Target, a NUDIX domain-containing protein (possibly one domain of a longer chain): MGDTPVPYPVESLRDPETLLDRDAVAVERVARGLDAESYEARRERYEDIDGVVQLGVTDGDGRVLLQDWNGTGEWAPPGGTVDPGEDWAAAARRSAERLTGVSVGVDGAVLVEDLRFERRDGSASFSAYGVSFVLSLAETAPSFREDPTVAPGSRFSGGDAELAWVSAVPDDTNENHVDHVDLFLRFAGAD
Starting binder, a 64-residue minibinder: MSYRELLKNRGEFLKALRIIKDEGAMSKKAYEEFEEDLDPDDPESIEKLANFLESMEENGDYFI

Predicted structure:
Amino acid sequence: MGDTPVPYPVESLRDPETLLDRDAVAVERVARGLDAESYEARRERYEDIDGVVQLGVTDGDGRVLLQDWNGTGEWAPPGGTVDPGEDWAAAARRSAERLTGVSVGVDGAVLVEDLRFERRDGSASFSAYGVSFVLSLAETAPSFREDPTVAPGSRFSGGDAELAWVSAVPDDTNENHVDHVDLFLRFAGAD
Amino acid sequence: MSYRELLKNRGEFLKALRIIKDEGAMSKKAYEEFEEDLDPDDPESIEKLANFLESMEENGDYFI
Repeated sequence: MGDTPVPYPVESLRDPETLLDRDAVAVERVARGLDAESYEARRERYEDIDGVVQLGVTDGDGRVLLQDWNGTGEWAPPGGTVDPGEDWAAAARRSAERLTGVSVGVDGAVLVEDLRFERRDGSASFSAYGVSFVLSLAETAPSFREDPTVAPGSRFSGGDAELAWVSAVPDDTNENHVDHVDLFLRFAGAD
Repeated sequence: MSYRELLKNRGEFLKALRIIKDEGAMSKKAYEEFEEDLDPDDPESIEKLANFLESMEENGDYFI
């Protein structure tokens, strides 16, 4: 089986609900019960964003970019937030370019997650979407392909954050992201 | 108010740690190592925790 799947092409995505009935886009429903303190913190974060994106940045040669956040010791895909009214594909491009300092193309969407956050006492809930995109380096210096580093203007710059290309799911991948990394690797051109 | 100002309050510092732990931003072992060297009275610890919280928000983490 040598066929690399093709992400659902999007140049613009204003409403992630349009992805829910596209055969080419995986759909997951995720429910999370949170204690009152964690629920309120999550609710407050979502008051200022329309949702979240997850970034499958590929080098076109079977590798996907992962990030180690400020010395956590655990790898995960990079992500970003969608500003109110922002196009979701634009948010993905902006987030990837801010992190890497390299131009990218948005190849398409591969996953939409319907995220439901529930206060454990049953008194409240809210929902949001997460969209995972595959992105490719549009034009890049050979140095980034050889040794990826966080861009000087990124909020991750100057800390312990690291970037790495991977061709398989690392053993020290954050457990909540193992399936995401596996998904992105399928689109990375790996045979 | 910035995280750096907020975290000067010891109660807010400890609350942030509880949220990070409860939201599953890292494994239990990784969290224990992260927390071990943090001191609410140490400006470098405040900076480290503020940087982590900013990174968590910027990344839009799905660690639900």

NUDIX proteins are best known as hydrolases of nucleoside diphosphate compounds. The site on this target mixed charge with greasy surface. Target residues D35, E37, D48 and E74 were acidic, R32, R42, R45, R120 and R155 were basic, and W69, Y46, V52, L115 and F156 offered nonpolar faces. The binder met it with helix 2 (K15 to E23), the loop after it, helices 3 and 4, and a C-terminal tail (N59 to I64). All structures and binding outcomes here were computed, not measured, and would need experiments to confirm them.

The first design carried two edits, E23Q in helix 2 and E57N near the end of helix 4. E23 had formed salt bridges with target R42 and R45, and E57 had rested against R45. Together, E23Q and E57N in the binder were expected to raise affinity for the target, by a plain margin, and both were carried into the running best. Q23 kept a hydrogen bond to R42, while N57 stayed against R45 and added a backbone hydrogen bond to it. That added bond may have helped, but the contacts did not fully explain a gain that came with the loss of two salt bridges.

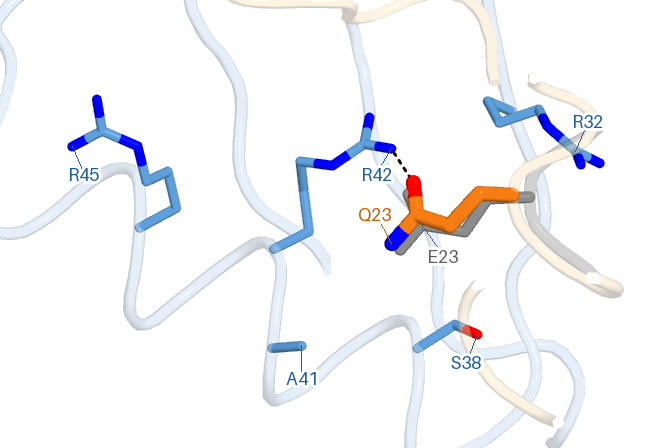
E23Q in the binder, with the old side chain in gray, the new one in orange and target residues R32, S38, A41, R42 and R45 in blue. Dashes in these pictures mark polar contacts in a single prediction; the discussion ignores those that don't recur across predictions.

The tail was edited next, with D61S. D61 had lain against target W69. With D61S, the binder was predicted to bind more tightly, again plainly, and S61 joined the running best. S61 kept W69 and gained hydrogen bonds to Q54 and to the backbone of P77, plus one from its own backbone to H177. Nearby, binder F63 formed backbone hydrogen bonds to R42 and Y46. A small, neutral hydroxyl side chain probably suited this polar spot better than a charged one.

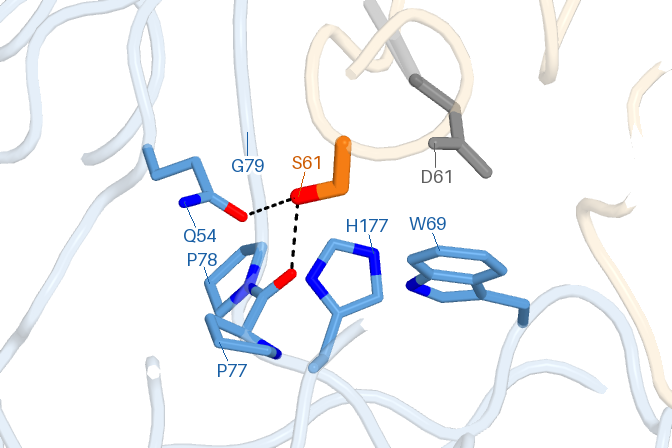
D61S in the binder, beside target residues Q54, W69, P77, P78, G79 and H177.

Then came D22E in helix 2 with A25P in the following loop. D22 sat close to target D35, a like charge, yet it hydrogen-bonded to S38 and to the backbone of D35, and formed a salt bridge with R120. A25 gave a backbone hydrogen bond to N174. Should D22E and A25P be adopted, the target would be held much more weakly, by prediction, so the running best stood. E22 was left near D35 without the other contacts. P25 kept the bond to N174 and touched W69, but neighboring G24 lost its backbone bond to N176. The longer acid probably fitted less well, though the proline could share the blame.

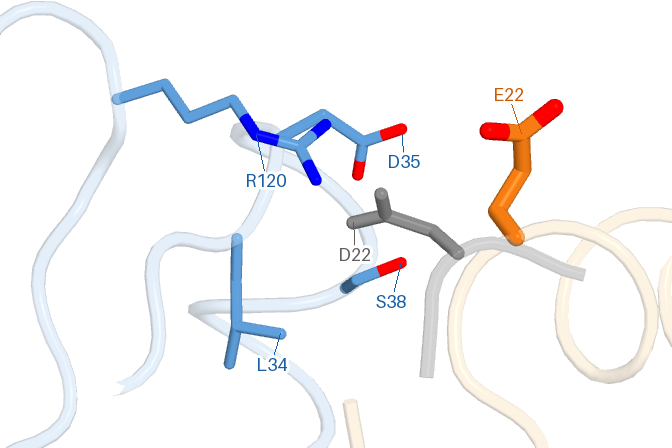
D22E in the binder, with target residues L34, D35, S38 and R120.

Position 22 was edited again, as D22K, together with E54Y in helix 4. D22 had the contacts just described, and E54 only grazed target R155. Variant D22K, E54Y | predicted target affinity versus the running best | lower. Neither edit was kept. K22 did pair with D35, and Y54 lay against R155, but the links to S38 and R120 were gone. A likely reason is that lysine carries the same charge as R120 and could not replace that salt bridge.

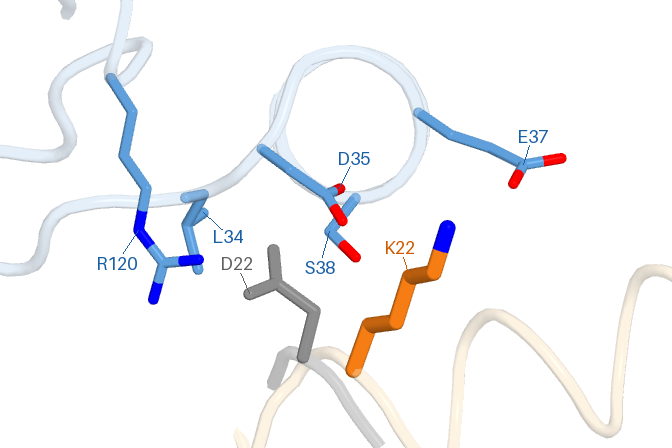
D22K in the binder, with target residues L34, D35, E37, S38 and R120.

Four edits followed together: I19L, N57E, N59Y and Y62Q. I19 had nestled against target E37, S38 and A41. N57 held R45, N59 touched G79 and hydrogen-bonded to its backbone, and Y62 leaned on W69. The set I19L, N57E, N59Y, Y62Q in the binder was expected to lower affinity for the target by a wide margin, and the running best was unchanged. L19 kept only A41, while E57 and Q62 held the contacts of the residues they replaced. Y59 reached W69, P78, G79 and F156 and bonded to the backbone of P77, but S61 lost its own bond there. The bulky tyrosine may have crowded S61, though no single edit could be blamed.

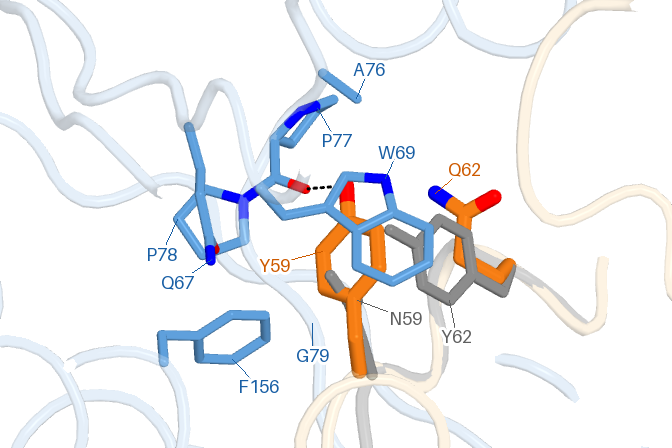
N59Y and Y62Q in the binder, with target residues Q67, W69, A76, P77, P78, G79 and F156.

The following design paired I19Q with F52Y. I19 still covered target E37, S38 and A41, and F52 in helix 4 sat against N70. With I19Q and F52Y, the binder was predicted to bind far less tightly, and both were dropped. The model did not place this variant reliably, so its contacts could not be read. Putting a polar side chain where I19 had been nonpolar was a plausible cause, but nothing separated it from F52Y.

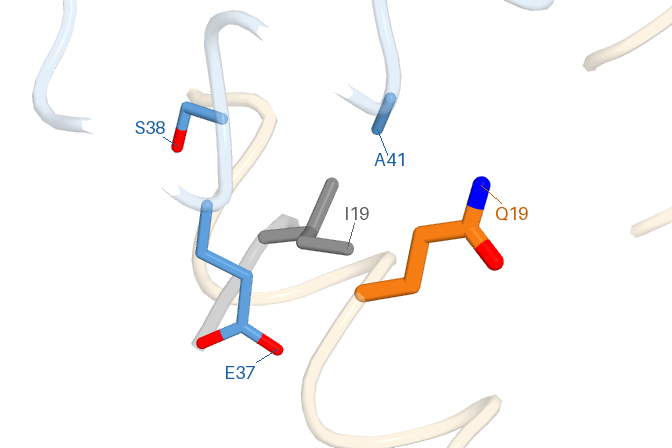
I19Q in the binder, with target residues E37, S38 and A41.

R18K was tried alone. R18 in helix 2 formed a salt bridge with target E37. Should R18K be adopted, the target would be held more weakly, by prediction, and R18 stayed. K18 paired with D35 instead, and neighboring I19 lost its contacts with E37 and S38. Since the positive charge was unchanged, the cost probably came from the change of partner and the disturbance around I19.

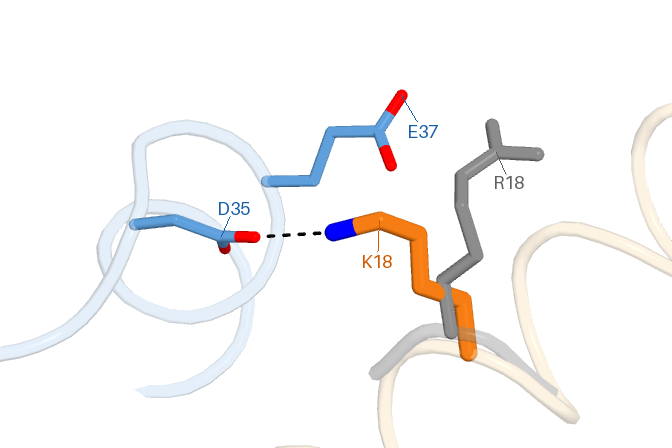
R18K in the binder, with target residues D35 and E37.

Another single edit was S27D, in the loop after helix 2. S27 hydrogen-bonded to target E74 through both its backbone and its side chain. Variant S27D | predicted target affinity versus the running best | similar. The running best kept S27. D27 retained the backbone bond, touched N174 and bonded to the backbone of E175, but its charge lay close to the like charges of E74 and E175. The new contacts may have roughly offset that repulsion.

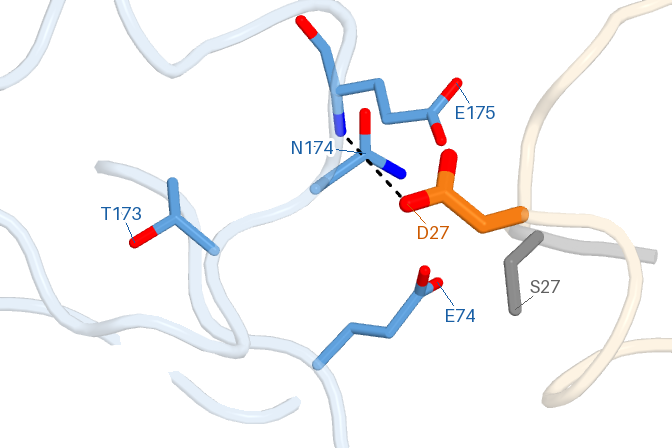
S27D in the binder, with target residues E74, T173, N174 and E175.

N57R and F63L were made together. N57 rested against target R45 and gave it a backbone hydrogen bond. F63 in the tail touched R42, R45, Y46 and V52, with backbone bonds to R42 and Y46. N57R and F63L in the binder were expected to raise affinity for the target by a wide margin, and both entered the running best. R57 kept its hold on R45 despite the like charge and formed a salt bridge with D48. L63 kept both backbone bonds and the contacts with R45, Y46 and V52. Binder E58 also paired with R45. The new opposite-charge pairing with D48 was the likeliest help, though F63L was not tested apart from it.

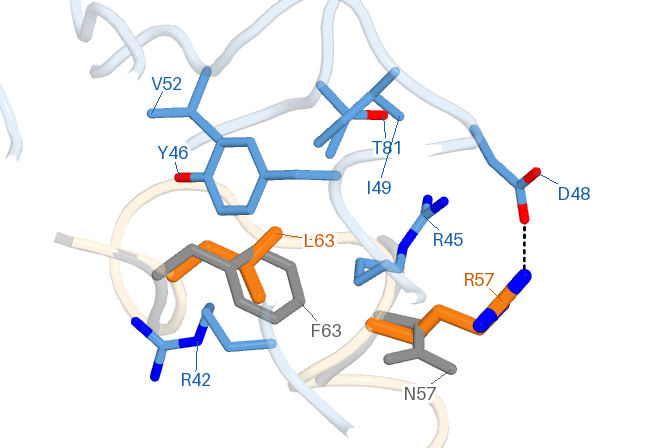
F63L and N57R in the binder, with target residues R42, R45, Y46, D48, I49, V52 and T81.

Next were D22E, E54V, Y62T and L63R. D22 still bonded to S38 and the backbone of D35 and paired with R120, and E54 still only grazed R155. Y62 touched W69 and gave a backbone bond to R42, and L63 had the contacts just described. With D22E, E54V, Y62T and L63R, the binder was predicted to bind less tightly, and none was kept. The tail found new partners: R63 paired with E28, E113 and D179, and T62 bonded to Q54 and E113. E22 kept the R120 salt bridge but not its hydrogen bonds, V54 gained nothing, and Q23 lost its bonds to R42 and S38. One possible reason was that charged R63 gave up the nonpolar contacts L63 had made with Y46 and V52.

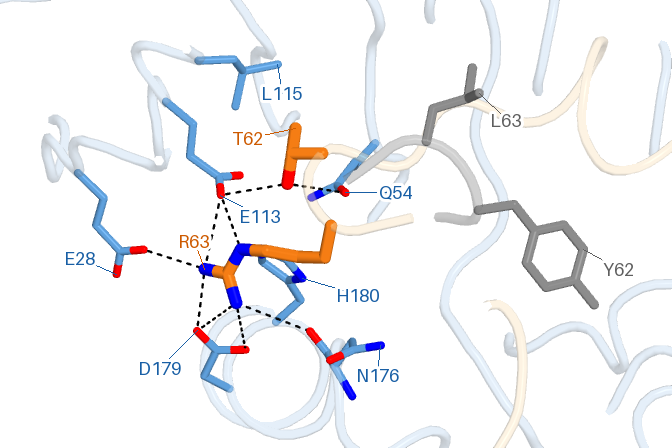
L63R and Y62T, with the old binder laid onto the new pose, and target residues E28, Q54, E113, L115, N176, D179 and H180.

R18K came back, now with L63S. R18 still paired with target E37, and L63 still filled the space by R45, Y46 and V52. Should R18K and L63S be adopted, the target would be held much more weakly, by prediction, so the running best stood. K18 again switched to D35 and I19 again lost E37 and S38. S63 made only faint contact with R42, Y46, V52 and F117, without either backbone bond. Serine is smaller and more polar than leucine, which probably left this nonpolar patch poorly covered.

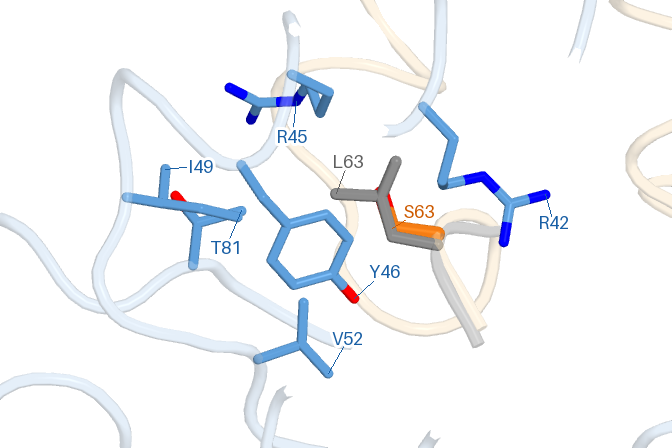
L63S in the binder, with target residues R42, R45, Y46, I49, V52 and T81.

The set Q23D, F52L, Y62A and I64V was then made. Q23 hydrogen-bonded to target R42 and the backbone of S38 and touched L34. F52 sat against W69 and N70, Y62 touched W69 and gave R42 a backbone bond, and I64 gave R32 a backbone bond while resting on L115 and H177. Variant Q23D, F52L, Y62A, I64V | predicted target affinity versus the running best | higher. All four were carried forward. D23 formed a salt bridge and a backbone bond with R42. L52 kept W69 and N70, A62 kept W69, and V64 kept R32 and L115. Restored opposite charge facing R42 may have helped, but the four were never separated.

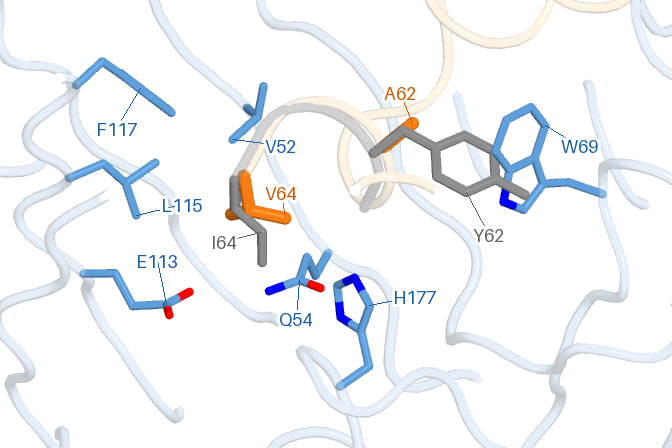
I64V and Y62A in the binder, with target residues V52, Q54, W69, E113, L115, F117 and H177.

D22K returned with E33D, L52Q and L63A. D22 held its contacts with target D35, S38 and R120, E33 in helix 3 touched T72, L52 covered W69 and N70, and L63 sat by R45, Y46 and V52. D22K, E33D, L52Q and L63A in the binder were expected to lower affinity for the target by a wide margin, and the running best was unchanged. The variant had no dependable modelled placement, so no contacts could explain the result. Lost nonpolar bulk at 52 and 63 was one possible reason.

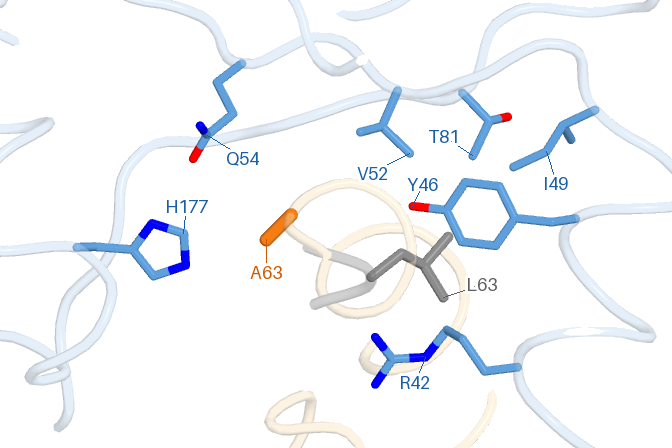
L63A, with the variant laid onto the earlier design's pose, and target residues R42, Y46, I49, V52, Q54, T81 and H177.

D23E was joined by R57L. D23 held target R42 by a salt bridge and a backbone bond, and R57 paired with D48 while holding R45. With D23E and R57L, the binder was predicted to bind far less tightly, and D23 and R57 stayed. E23 kept the salt bridge but not the backbone bond. L57 still held R45 but, being uncharged, could not pair with D48, which was probably part of the cost.

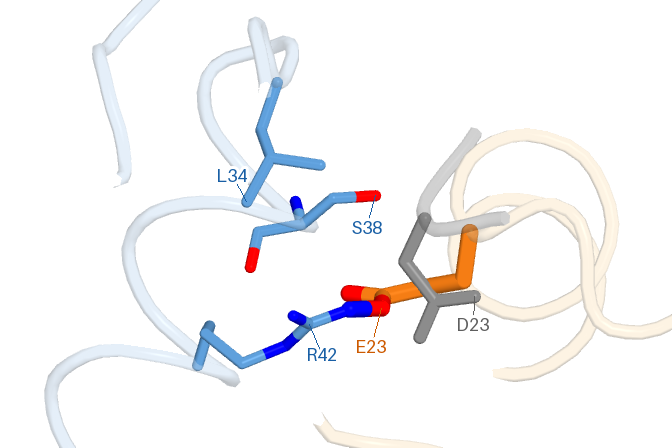
D23E in the binder, with target residues L34, S38 and R42.

K15F, at the start of the helix 2 contact, was made alone. K15 lay against target E37. Should K15F be adopted, the target would be held more weakly, by prediction, and K15 was retained. F15 still touched E37, but I19 lost A41 and V64 lost L115. An aromatic ring cannot answer the charge of E37 as lysine can, which may explain the drop.

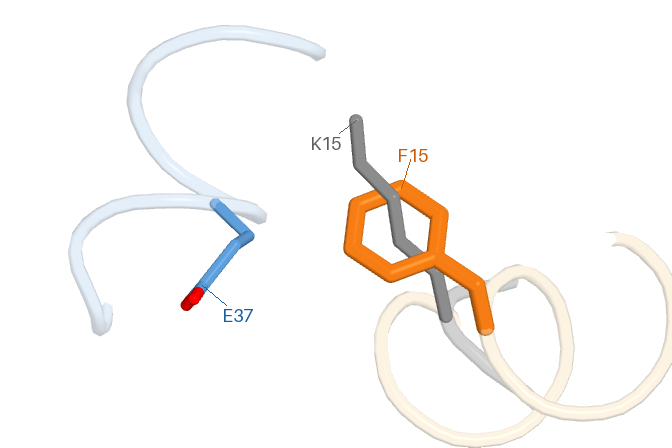
K15F in the binder, with target residue E37.

S61G and L63I were made together in the tail. S61 bonded to target Q54, the backbone of P77 and, through its own backbone, H177. L63 gave backbone bonds to R42 and Y46 and covered R45, Y46 and V52. Variant S61G, L63I | predicted target affinity versus the running best | far lower. Neither was adopted. G61 only brushed W69, and I63 made slight contact with V52 and L115, without the backbone bonds. Glycine has no side chain to replace serine's hydrogen bonds, a likely part of the loss.

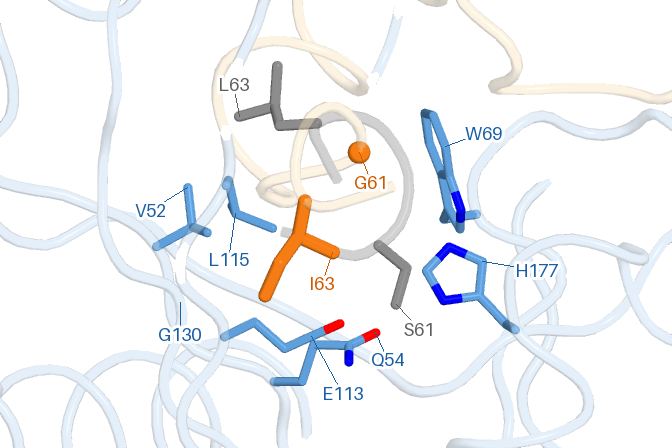
L63I and S61G, with the old binder laid onto the new pose, and target residues V52, Q54, W69, E113, L115, G130 and H177.

The overall best was therefore the design that took in Q23D, F52L, Y62A and I64V, on top of D61S, N57R and F63L. It was predicted to bind far more tightly than the start.

Final binder: MSYRELLKNRGEFLKALRIIKDDGAMSKKAYEEFEEDLDPDDPESIEKLANLLESMRENGSALV

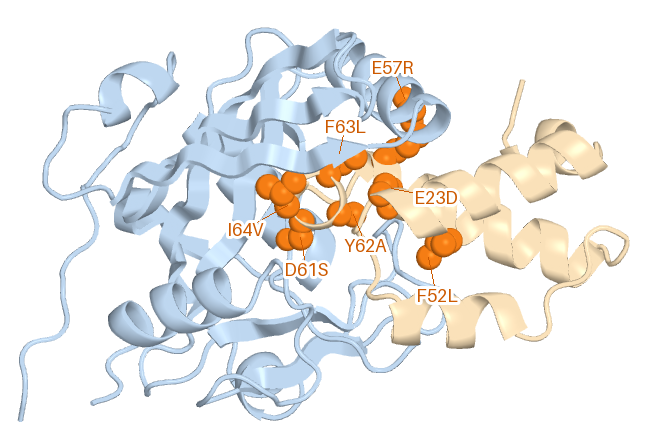
The whole final complex, with the target in pale blue, the binder in pale orange and the side chains that differ from the start as orange spheres.

For this target, the predictions favored a binder whose helix 2 matches the charges around it. They favored lysine at 15 and arginine at 18, both near E37, as each single replacement was predicted to weaken binding. They favored aspartate at 22, where glutamate and lysine each fell short twice, always alongside other edits. At 23, facing R42, aspartate appeared in the best design, with glutamine workable earlier. Isoleucine at 19 looked worth keeping as a nonpolar contact with S38 and A41, though its replacements were never tested alone.

In helix 4 and the tail, the predictions favored arginine at 57 to pair with D48, a small hydroxyl side chain at 61 near Q54 and P77, and leucine at 63 against Y46 and V52. Arginine, serine, alanine and isoleucine at 63 all came with losses, but never alone. Leucine at 52, alanine at 62 and valine at 64 were accepted as a group, so their separate worth is unknown. Position 27 tolerated serine or aspartate. The predictions advised against lysine at 22, where it loses R120, against polar side chains in the nonpolar contacts at 19 and 63, and against counting new contacts as proof of gain, since several weaker designs made plenty.